# Fitting a helical minibinder to a CBS domain protein

The site on this bacterial CBS domain-containing protein posed a problem of mixed chemistry. A helix with exposed hydrophobic side chains lay beside loops rich in carboxylates and hydroxyls, so a binder had to cover nonpolar surface while accommodating groups that are costly to remove from water.

Target sequence: MKVRDIMTKDLTSIEKEISVKELIFILNSSGTTSVPVVDDEEKLIGFISESDIIKAALPGYFELLDGIAFIPDMNQLSKKLVQIEDDAIEKYMQREVVWVYDDDDDLQVADMMIRKNIRNIPVVNREGHLVGVVTRINLVQQLL

Starting binder, 64 residues: PTELMLLYLRLVYLRRRKYRLKGIPGQSGEVRDKIAYVRQQIAETKQAIREVKAALAAEAAAQQ

Predicted structure:
Amino acid sequence: MKVRDIMTKDLTSIEKEISVKELIFILNSSGTTSVPVVDDEEKLIGFISESDIIKAALPGYFELLDGIAFIPDMNQLSKKLVQIEDDAIEKYMQREVVWVYDDDDDLQVADMMIRKNIRNIPVVNREGHLVGVVTRINLVQQLL
Amino acid sequence: PTELMLLYLRLVYLRRRKYRLKGIPGQSGEVRDKIAYVRQQIAETKQAIREVKAALAAEAAAQQ
């Protein structure tokens, strides 16, 4: 079967220019923790998750001198989130996106998702436009 | 929520509608018309986003 036959088209996508606070609003409103990033032509250019935002907001504990390594408490994390909240998410998105073509074989997708431990993989057409997402549940359902 | 937040959320839902419409096999003329309408709405929403950003930038500059 082809990826386009099993993929879901009920997906959220965002532009790279949105702010961190706008992304958080969209993730919360859409009930998702990660989203593909697209350009003006809806070509896939990146991927960003809640964990990418937390990682960006972590204090620079590797920047501390004298060997003190701290993970911030919630108050310090909140202050760091406020410091970055107006940044474009382009600064923090993953640019090396793992993706598949809509005309790829479902076995190729299953192999990639298992070997790379990927729960969700974006699907593009041959022009690079985002057209869907494949989840592990989509793959399992097709193999039954 | 800010005006930009709501406009970006609108863009998300318009893109979802477009993705679903483009997935319909053997697209009828009615489906093509719906896709064209959604594309028009996306363009208008992007224009509104540009205008809000320009207004915010002008406001920030005026405060200097």

All structures and binding changes described here were computed, and none was checked by measurement.

The binder's first helix supplied most of the starting interface. Its early turns lay against target Glu22 and Phe25, its middle met target Thr12 and Ile26, and its far end reached the loops carrying target Asp10, Leu11 and Glu42. Each mutant was made from the working design, the best one at that point.

## The first helix and its neighbours

The first mutant, Leu4Tyr with Tyr19Gln, was expected to be a far weaker binder. Near opposite ends of the first helix, Leu4 had rested on target Glu22, while Tyr19 had covered target Lys9, Leu11 and Leu130 and hydrogen-bonded to Ser13. The mutant could not be placed reliably, so losing the ring's coverage was only a possible cause.

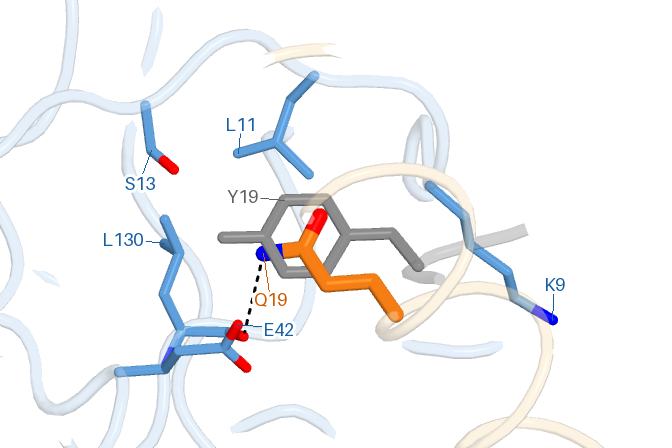
Tyr19Gln, with the old side chain gray, the new one orange, and target Lys9, Leu11, Ser13, Glu42 and Leu130 blue. In every panel, a dashed line is a polar contact in that particular model; only those that persist from model to model count as bonds in the text.

Leu9Ile, Tyr13Trp and Ile42Val together were expected to reduce affinity. The beta-branched Ile9 kept target Phe25 but exchanged Ser29 for Ile26. Binder positions 13 and 42, the latter on the second helix, lost their marginal contacts. These small shifts did not clearly explain the result.

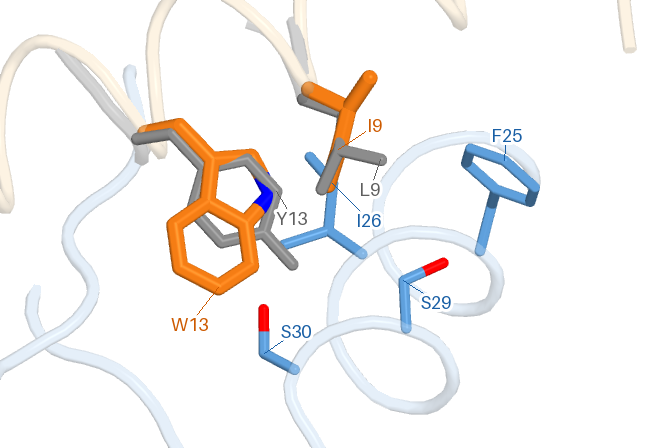
Leu9Ile and Tyr13Trp beside target Phe25, Ile26, Ser29 and Ser30.

The combination of Tyr8Arg, Arg15Leu and Lys18Arg was computed to be unfavorable. Arg8 kept the tyrosine's contact with target Ile18 and formed salt bridges to Glu15 and Glu22. Binder position 15 lost its bridges to target Glu15 and Glu42, while position 18 kept its bridge to Glu42. Binder Pro1, Leu4 and Met5 each lost packing, which may have outweighed the new charge pairs.

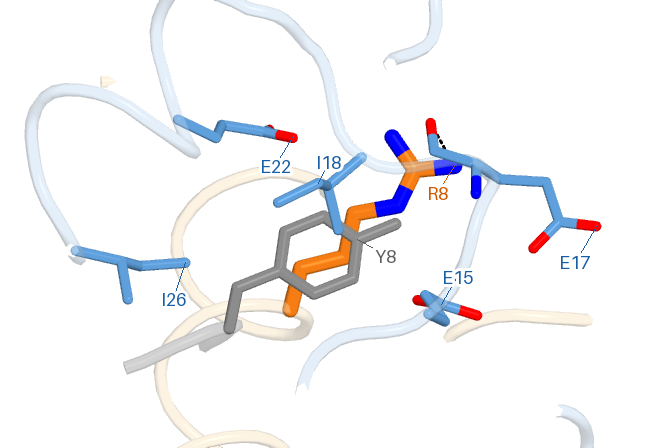
Tyr8Arg among target Glu15, Glu17, Ile18, Glu22 and Ile26.

## Around the target's Asp10 loop

With Arg16Glu, Tyr19Phe and Lys53Ile, the design was less likely to bind, by the model. Arg16 had paired with target Asp10, but Glu16 lay against target Phe62 in a different pose, where neither Phe19 nor second-helix Ile53 held a stable contact. Repulsion between the new carboxylate and target Asp10 plausibly contributed.

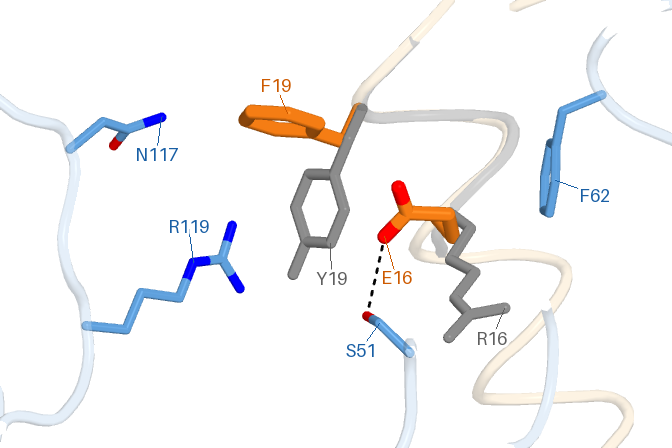
Arg16Glu and Tyr19Phe, with the old binder laid onto the new pose, near target Ser51, Phe62, Asn117 and Arg119.

Tyr13Arg with Gly23Ala was expected to enhance affinity. At the far end of the first helix, alanine's methyl group settled against target Lys9, which glycine had only grazed, and binder Arg16 gained packing on target Thr12. Arg13 gave up the tyrosine's faint contact with target Ser29. Both new residues favor helices, so a steadier helix may have helped. This mutant became the working design.

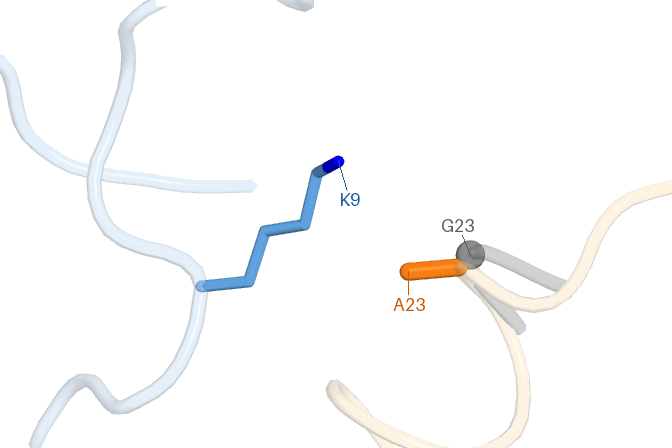
Gly23Ala next to target Lys9.

Leu4Tyr with Arg16Tyr was computed to be strongly unfavorable. Leu4 had contacted target Glu22, and Arg16 had bridged to target Asp10 while lying across Leu11 and Thr12. A neutral tyrosine could not reproduce that charge pair, although no dependable pose emerged to show the consequences.

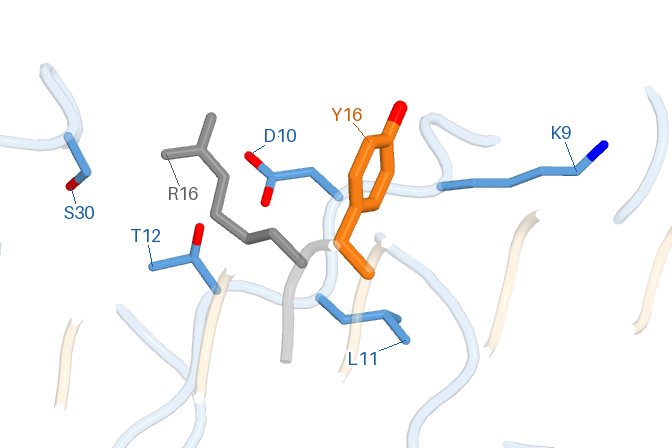
Arg16Tyr near target Asp10, Leu11 and Thr12.

Leu9Ile and Tyr19Leu were expected to reduce affinity sharply. Leu19 still touched target Leu11 but lacked the hydroxyl that had bonded to Ser13. Binder Ile9 lost target Ser29, and binder Met5 lost target Glu22, suggesting a looser fit at both ends of the helix.

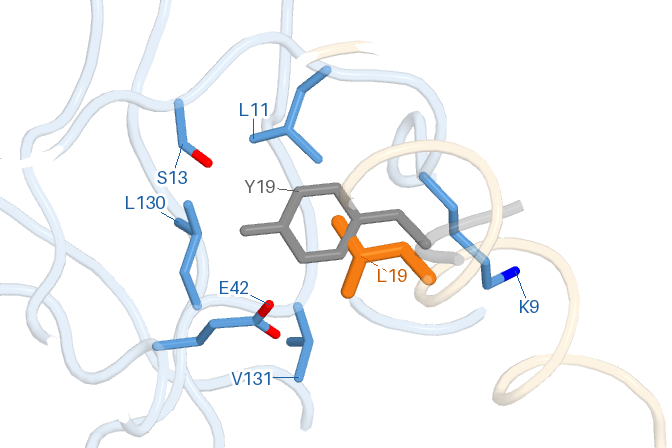
Tyr19Leu facing target Leu11, Ser13 and Leu130.

## The target helix and the adjoining loops

The mutant carrying Leu9Phe and Arg15Val was much less likely to bind, by the model. Phe9 retained target Ser29 but lost Phe25 and Ile26, and Val15 gave up the salt bridges to target Glu15 and Glu42. Binder Tyr8 gained contacts, yet Pro1, Leu4 and Met5 all lost some. The bulkier ring may have unseated the early turns, but its effect was not isolated.

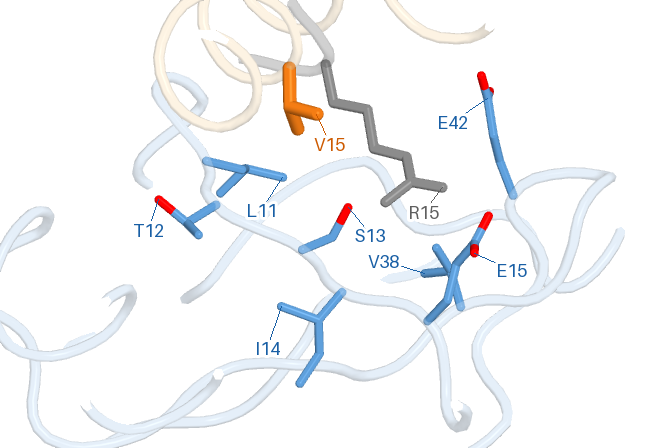
Arg15Val near target Thr12, Ser13, Glu15 and Glu42.

Met5Phe, Arg15Thr and Lys18Asp were expected to yield a far weaker binder. The flexible Met5 had spanned target Lys21, Glu22 and Phe25, and both basic residues had paired with target Glu42. An aspartate near that glutamate could be repelled, but the pose was too uncertain to tell.

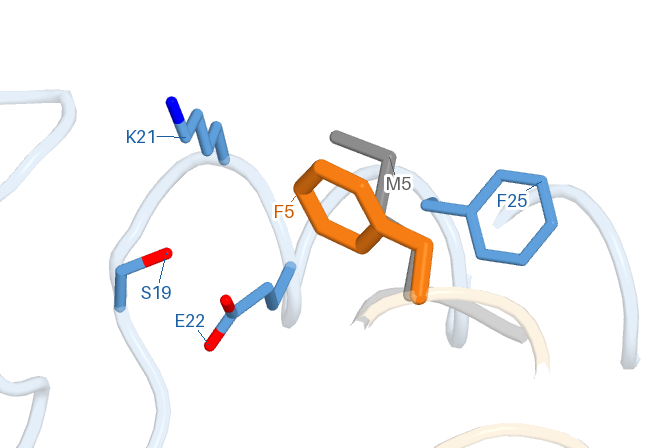
Met5Phe, laid onto the earlier design's pose, beside target Lys21, Glu22 and Phe25.

Combining Met5Leu, Tyr8Ala and Val12Thr was computed to be highly unfavorable. Leu5 preserved the methionine's partners, whereas Ala8 no longer reached target Ile18 and the binder's new threonine kept target Ile26 but lost target Thr12. Reduced nonpolar coverage in the middle of the site probably mattered more than the few contacts gained elsewhere.

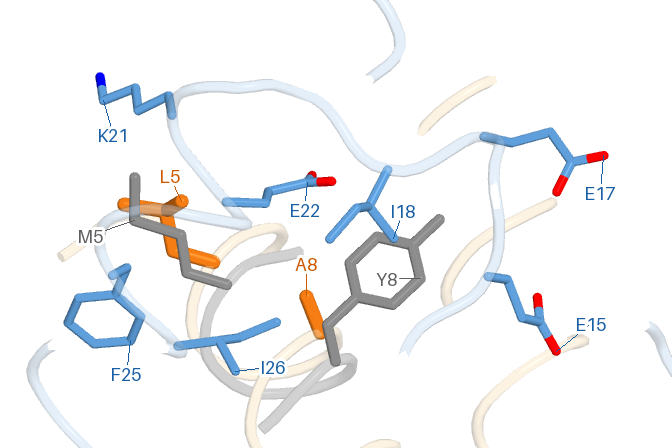
Met5Leu and Tyr8Ala against target Ile18, Lys21, Glu22 and Phe25.

## Around target Leu11 and Ser13

Val12Tyr with Tyr19Arg was expected to reduce affinity greatly. Tyr12 kept target Ile26, traded Thr12 for Ser13 and Ile14, and bonded to the backbone of Glu15. Arg19 retained target Leu11 and Ser13, adding Val131 and a salt bridge to Glu42. These richer contacts did not explain the outcome, though burying polar groups may have carried a cost.

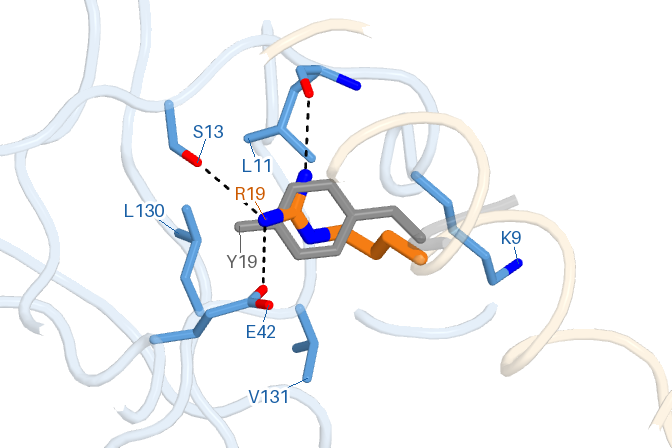
Tyr19Arg among target Leu11, Ser13, Glu42 and Val131.

The Leu4Gln, Tyr19Phe and Lys53Leu mutant was expected to be a weaker binder. Gln4 added a hydrogen bond to target Glu22, and position 53 lost only a glancing contact with target Glu17. Phe19 stayed on target Leu11 without the bond to Ser13, consistent with a useful role for the tyrosine hydroxyl.

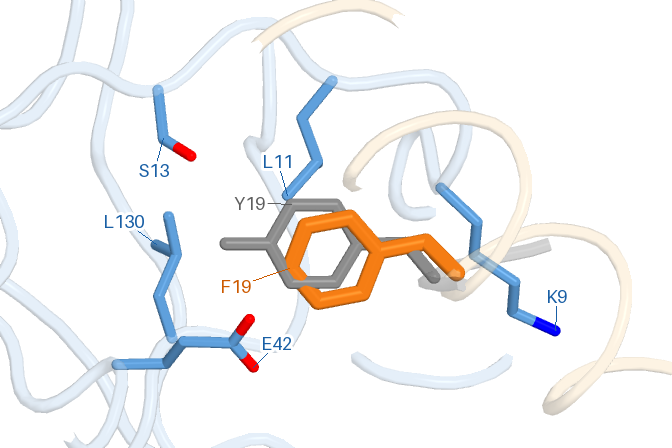
Tyr19Phe beside target Leu11, Ser13 and Leu130.

Arg16Tyr and Ala23Leu made binding far less likely, by the model. The pair removed the charge that had engaged target Asp10 and enlarged the small residue facing target Lys9. Either could have disturbed the fit, and no trustworthy complex was available to distinguish them.

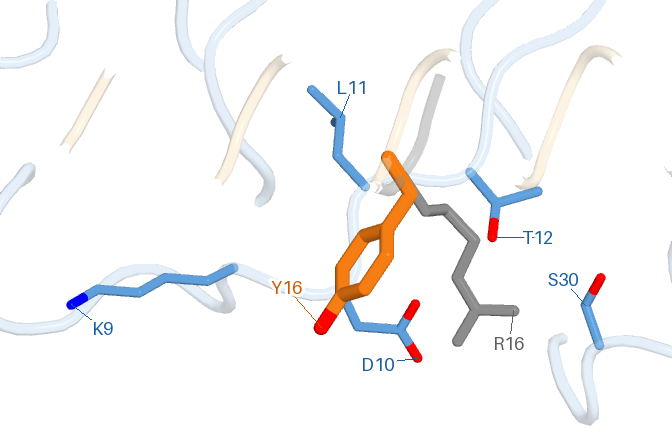
Arg16Tyr alongside target Lys9, Asp10, Leu11 and Thr12.

## Around target Glu22 and Phe25

Met5Leu, Tyr8Trp and Ile42Asp were computed to be very unfavorable together. Tyr8 had fitted against target Ile18 and Glu22, where an indole might be too large. Binder Ile42 had no lasting target contact, so a charge there might instead have disturbed the binder's own fold. Without a reliable pose, both ideas remained conjecture.

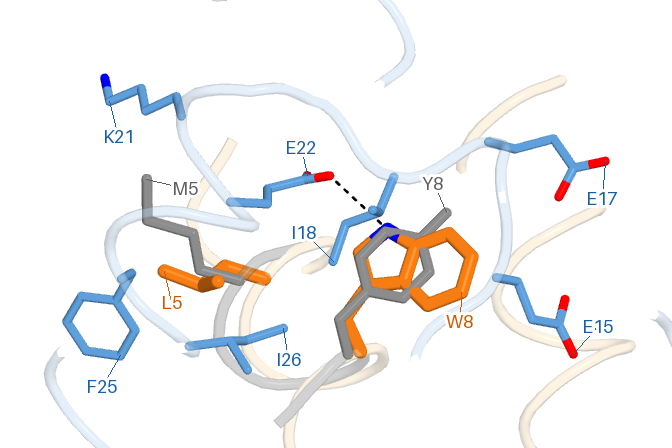
Tyr8Trp and Met5Leu near target Ile18, Lys21, Glu22 and Phe25.

Met5Tyr with Tyr8Asn was expected to give a much weaker binder. A rigid ring replaced the adaptable chain over target Lys21, Glu22 and Phe25, and a short amide replaced the ring over target Ile18. Poorer shape matching seemed plausible, although the model settled on no convincing arrangement.

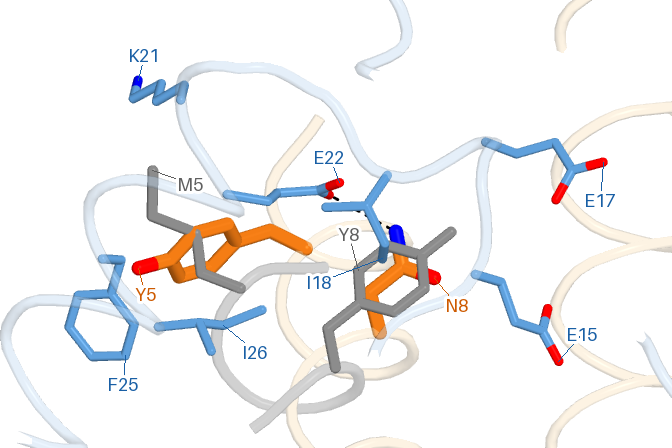
Tyr8Asn and Met5Tyr facing target Ile18, Lys21, Glu22 and Phe25.

Pro1Phe and Ala23Ile were expected to reduce affinity severely. The terminal Pro1 had rested on target Phe25 and Ala23 on target Lys9. Added bulk may have crowded either edge of the interface, but the new contacts could not be assigned with confidence.

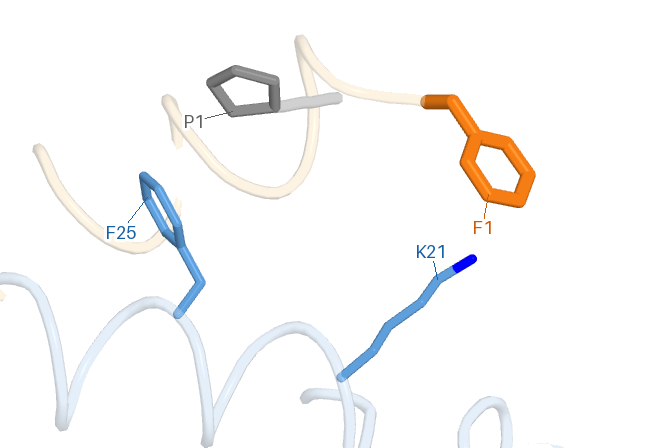
Pro1Phe, laid onto the earlier design's pose, near target Lys21 and Phe25.

## From target Ile26 across to Lys9

Val12Phe with Tyr19Trp was expected to produce a stronger binder. Phe12 kept target Thr12 and Ile26, reached Ile14 and Ser30, and made a backbone hydrogen bond to target Thr12. Trp19 lost the bond to target Ser13 but spread over Leu11, Leu130 and Val131. On target Glu42, a salt bridge from binder Lys46 replaced the one from Lys18. Broader nonpolar burial was a likely reason for the gain, and both mutations entered the working design.

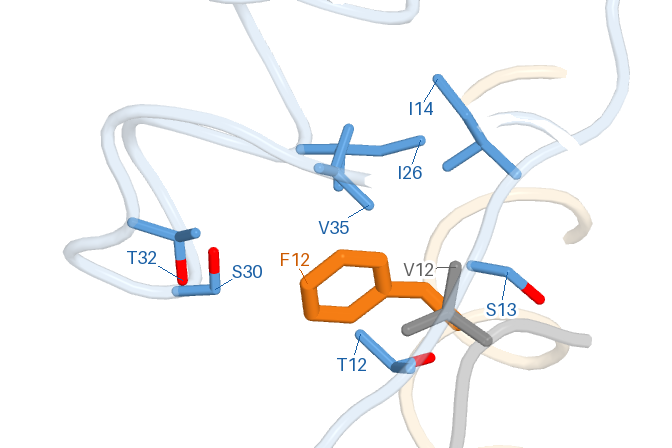
Val12Phe among target Thr12, Ile14, Ile26 and Ser30.

Arg15Val, Trp19Tyr and Ala23Gly were computed to be favorable. Val15 exchanged the arginine's salt bridges and its bond to target Ser13 for packing on target Thr12. The restored Tyr19 covered target Leu11, Thr12 and Leu130 and bonded to the Leu130 backbone, while Gly23 merely brushed target Lys9. Binder Arg16 regained target Leu11, and Lys18 again paired with target Glu42.

This mutant became the working design. Arg15Val had earlier appeared in a strongly unfavorable pair, so its effect either depended on its surroundings or was outweighed by the accompanying mutations.

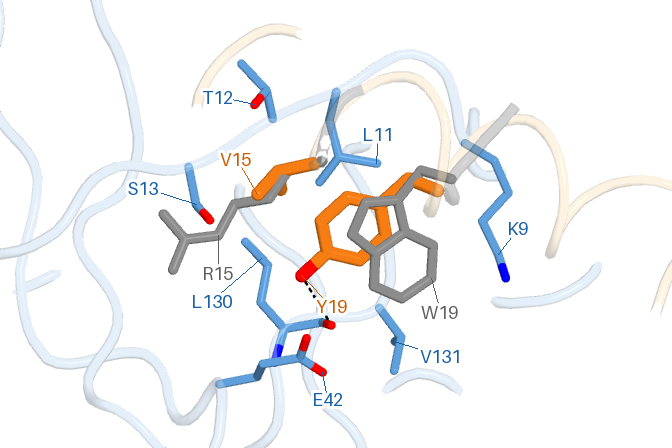
Trp19Tyr and Arg15Val beside target Leu11, Thr12, Glu42 and Leu130.

Leu6Ser with Gly23Val was expected to reduce affinity. Early in the first helix, Ser6 lost the leucine's hold on target Phe25, while Val23 made fuller contact with target Lys9. Uncovering the aromatic ring or placing a beta-branched residue in the helix could each have contributed, and neither mutation was kept.

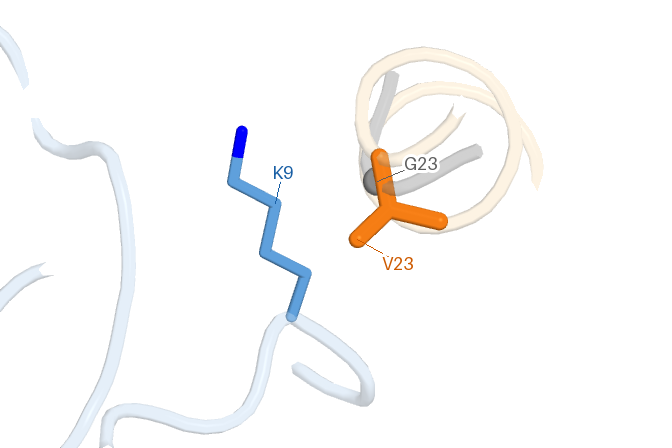
Gly23Val next to target Lys9.

## The whole interface

The best design carried Val12Phe, Tyr13Arg and Arg15Val relative to the start. It was expected to be a far stronger binder than the starting design, and its interface was modelled with confidence.

Final sequence: PTELMLLYLRLFRLVRRKYRLKGIPGQSGEVRDKIAYVRQQIAETKQAIREVKAALAAEAAAQQ

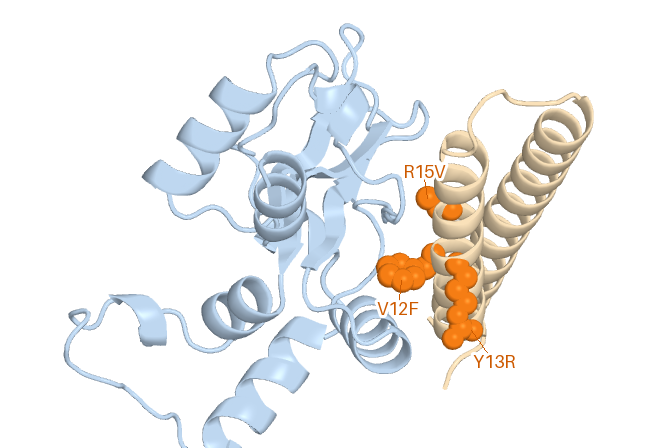
The final complex, with the target pale blue, the binder pale orange and the side chains that differ from the start as orange spheres.

The predictions favored a continuous, largely nonpolar stripe along the binder's first helix. Pro1, Leu4, Met5, Leu6 and Leu9 covered the target helix around Glu22 and Phe25, Tyr8 lay over target Ile18, and Phe12 placed a nonpolar ring against target Ile14 and Ile26. In that setting, a small hydrophobic residue sufficed at binder position 15.

At the loops, the predictions favored positive charge at binder positions 16 and 20 for target Asp10, and at 18 and 39 for target Glu42. Binder position 19 did best with tyrosine or tryptophan over target Leu11 and Leu130, and position 23 with glycine or alanine.

Because mutations always came in groups, each preference remained an inference. The predictions argued against acids at binder positions 16 or 18, rings at 1, 4, 5, 9 or 16, hydroxyl-bearing side chains at 6 or 12, replacement of Tyr8, and anything larger than alanine at 23.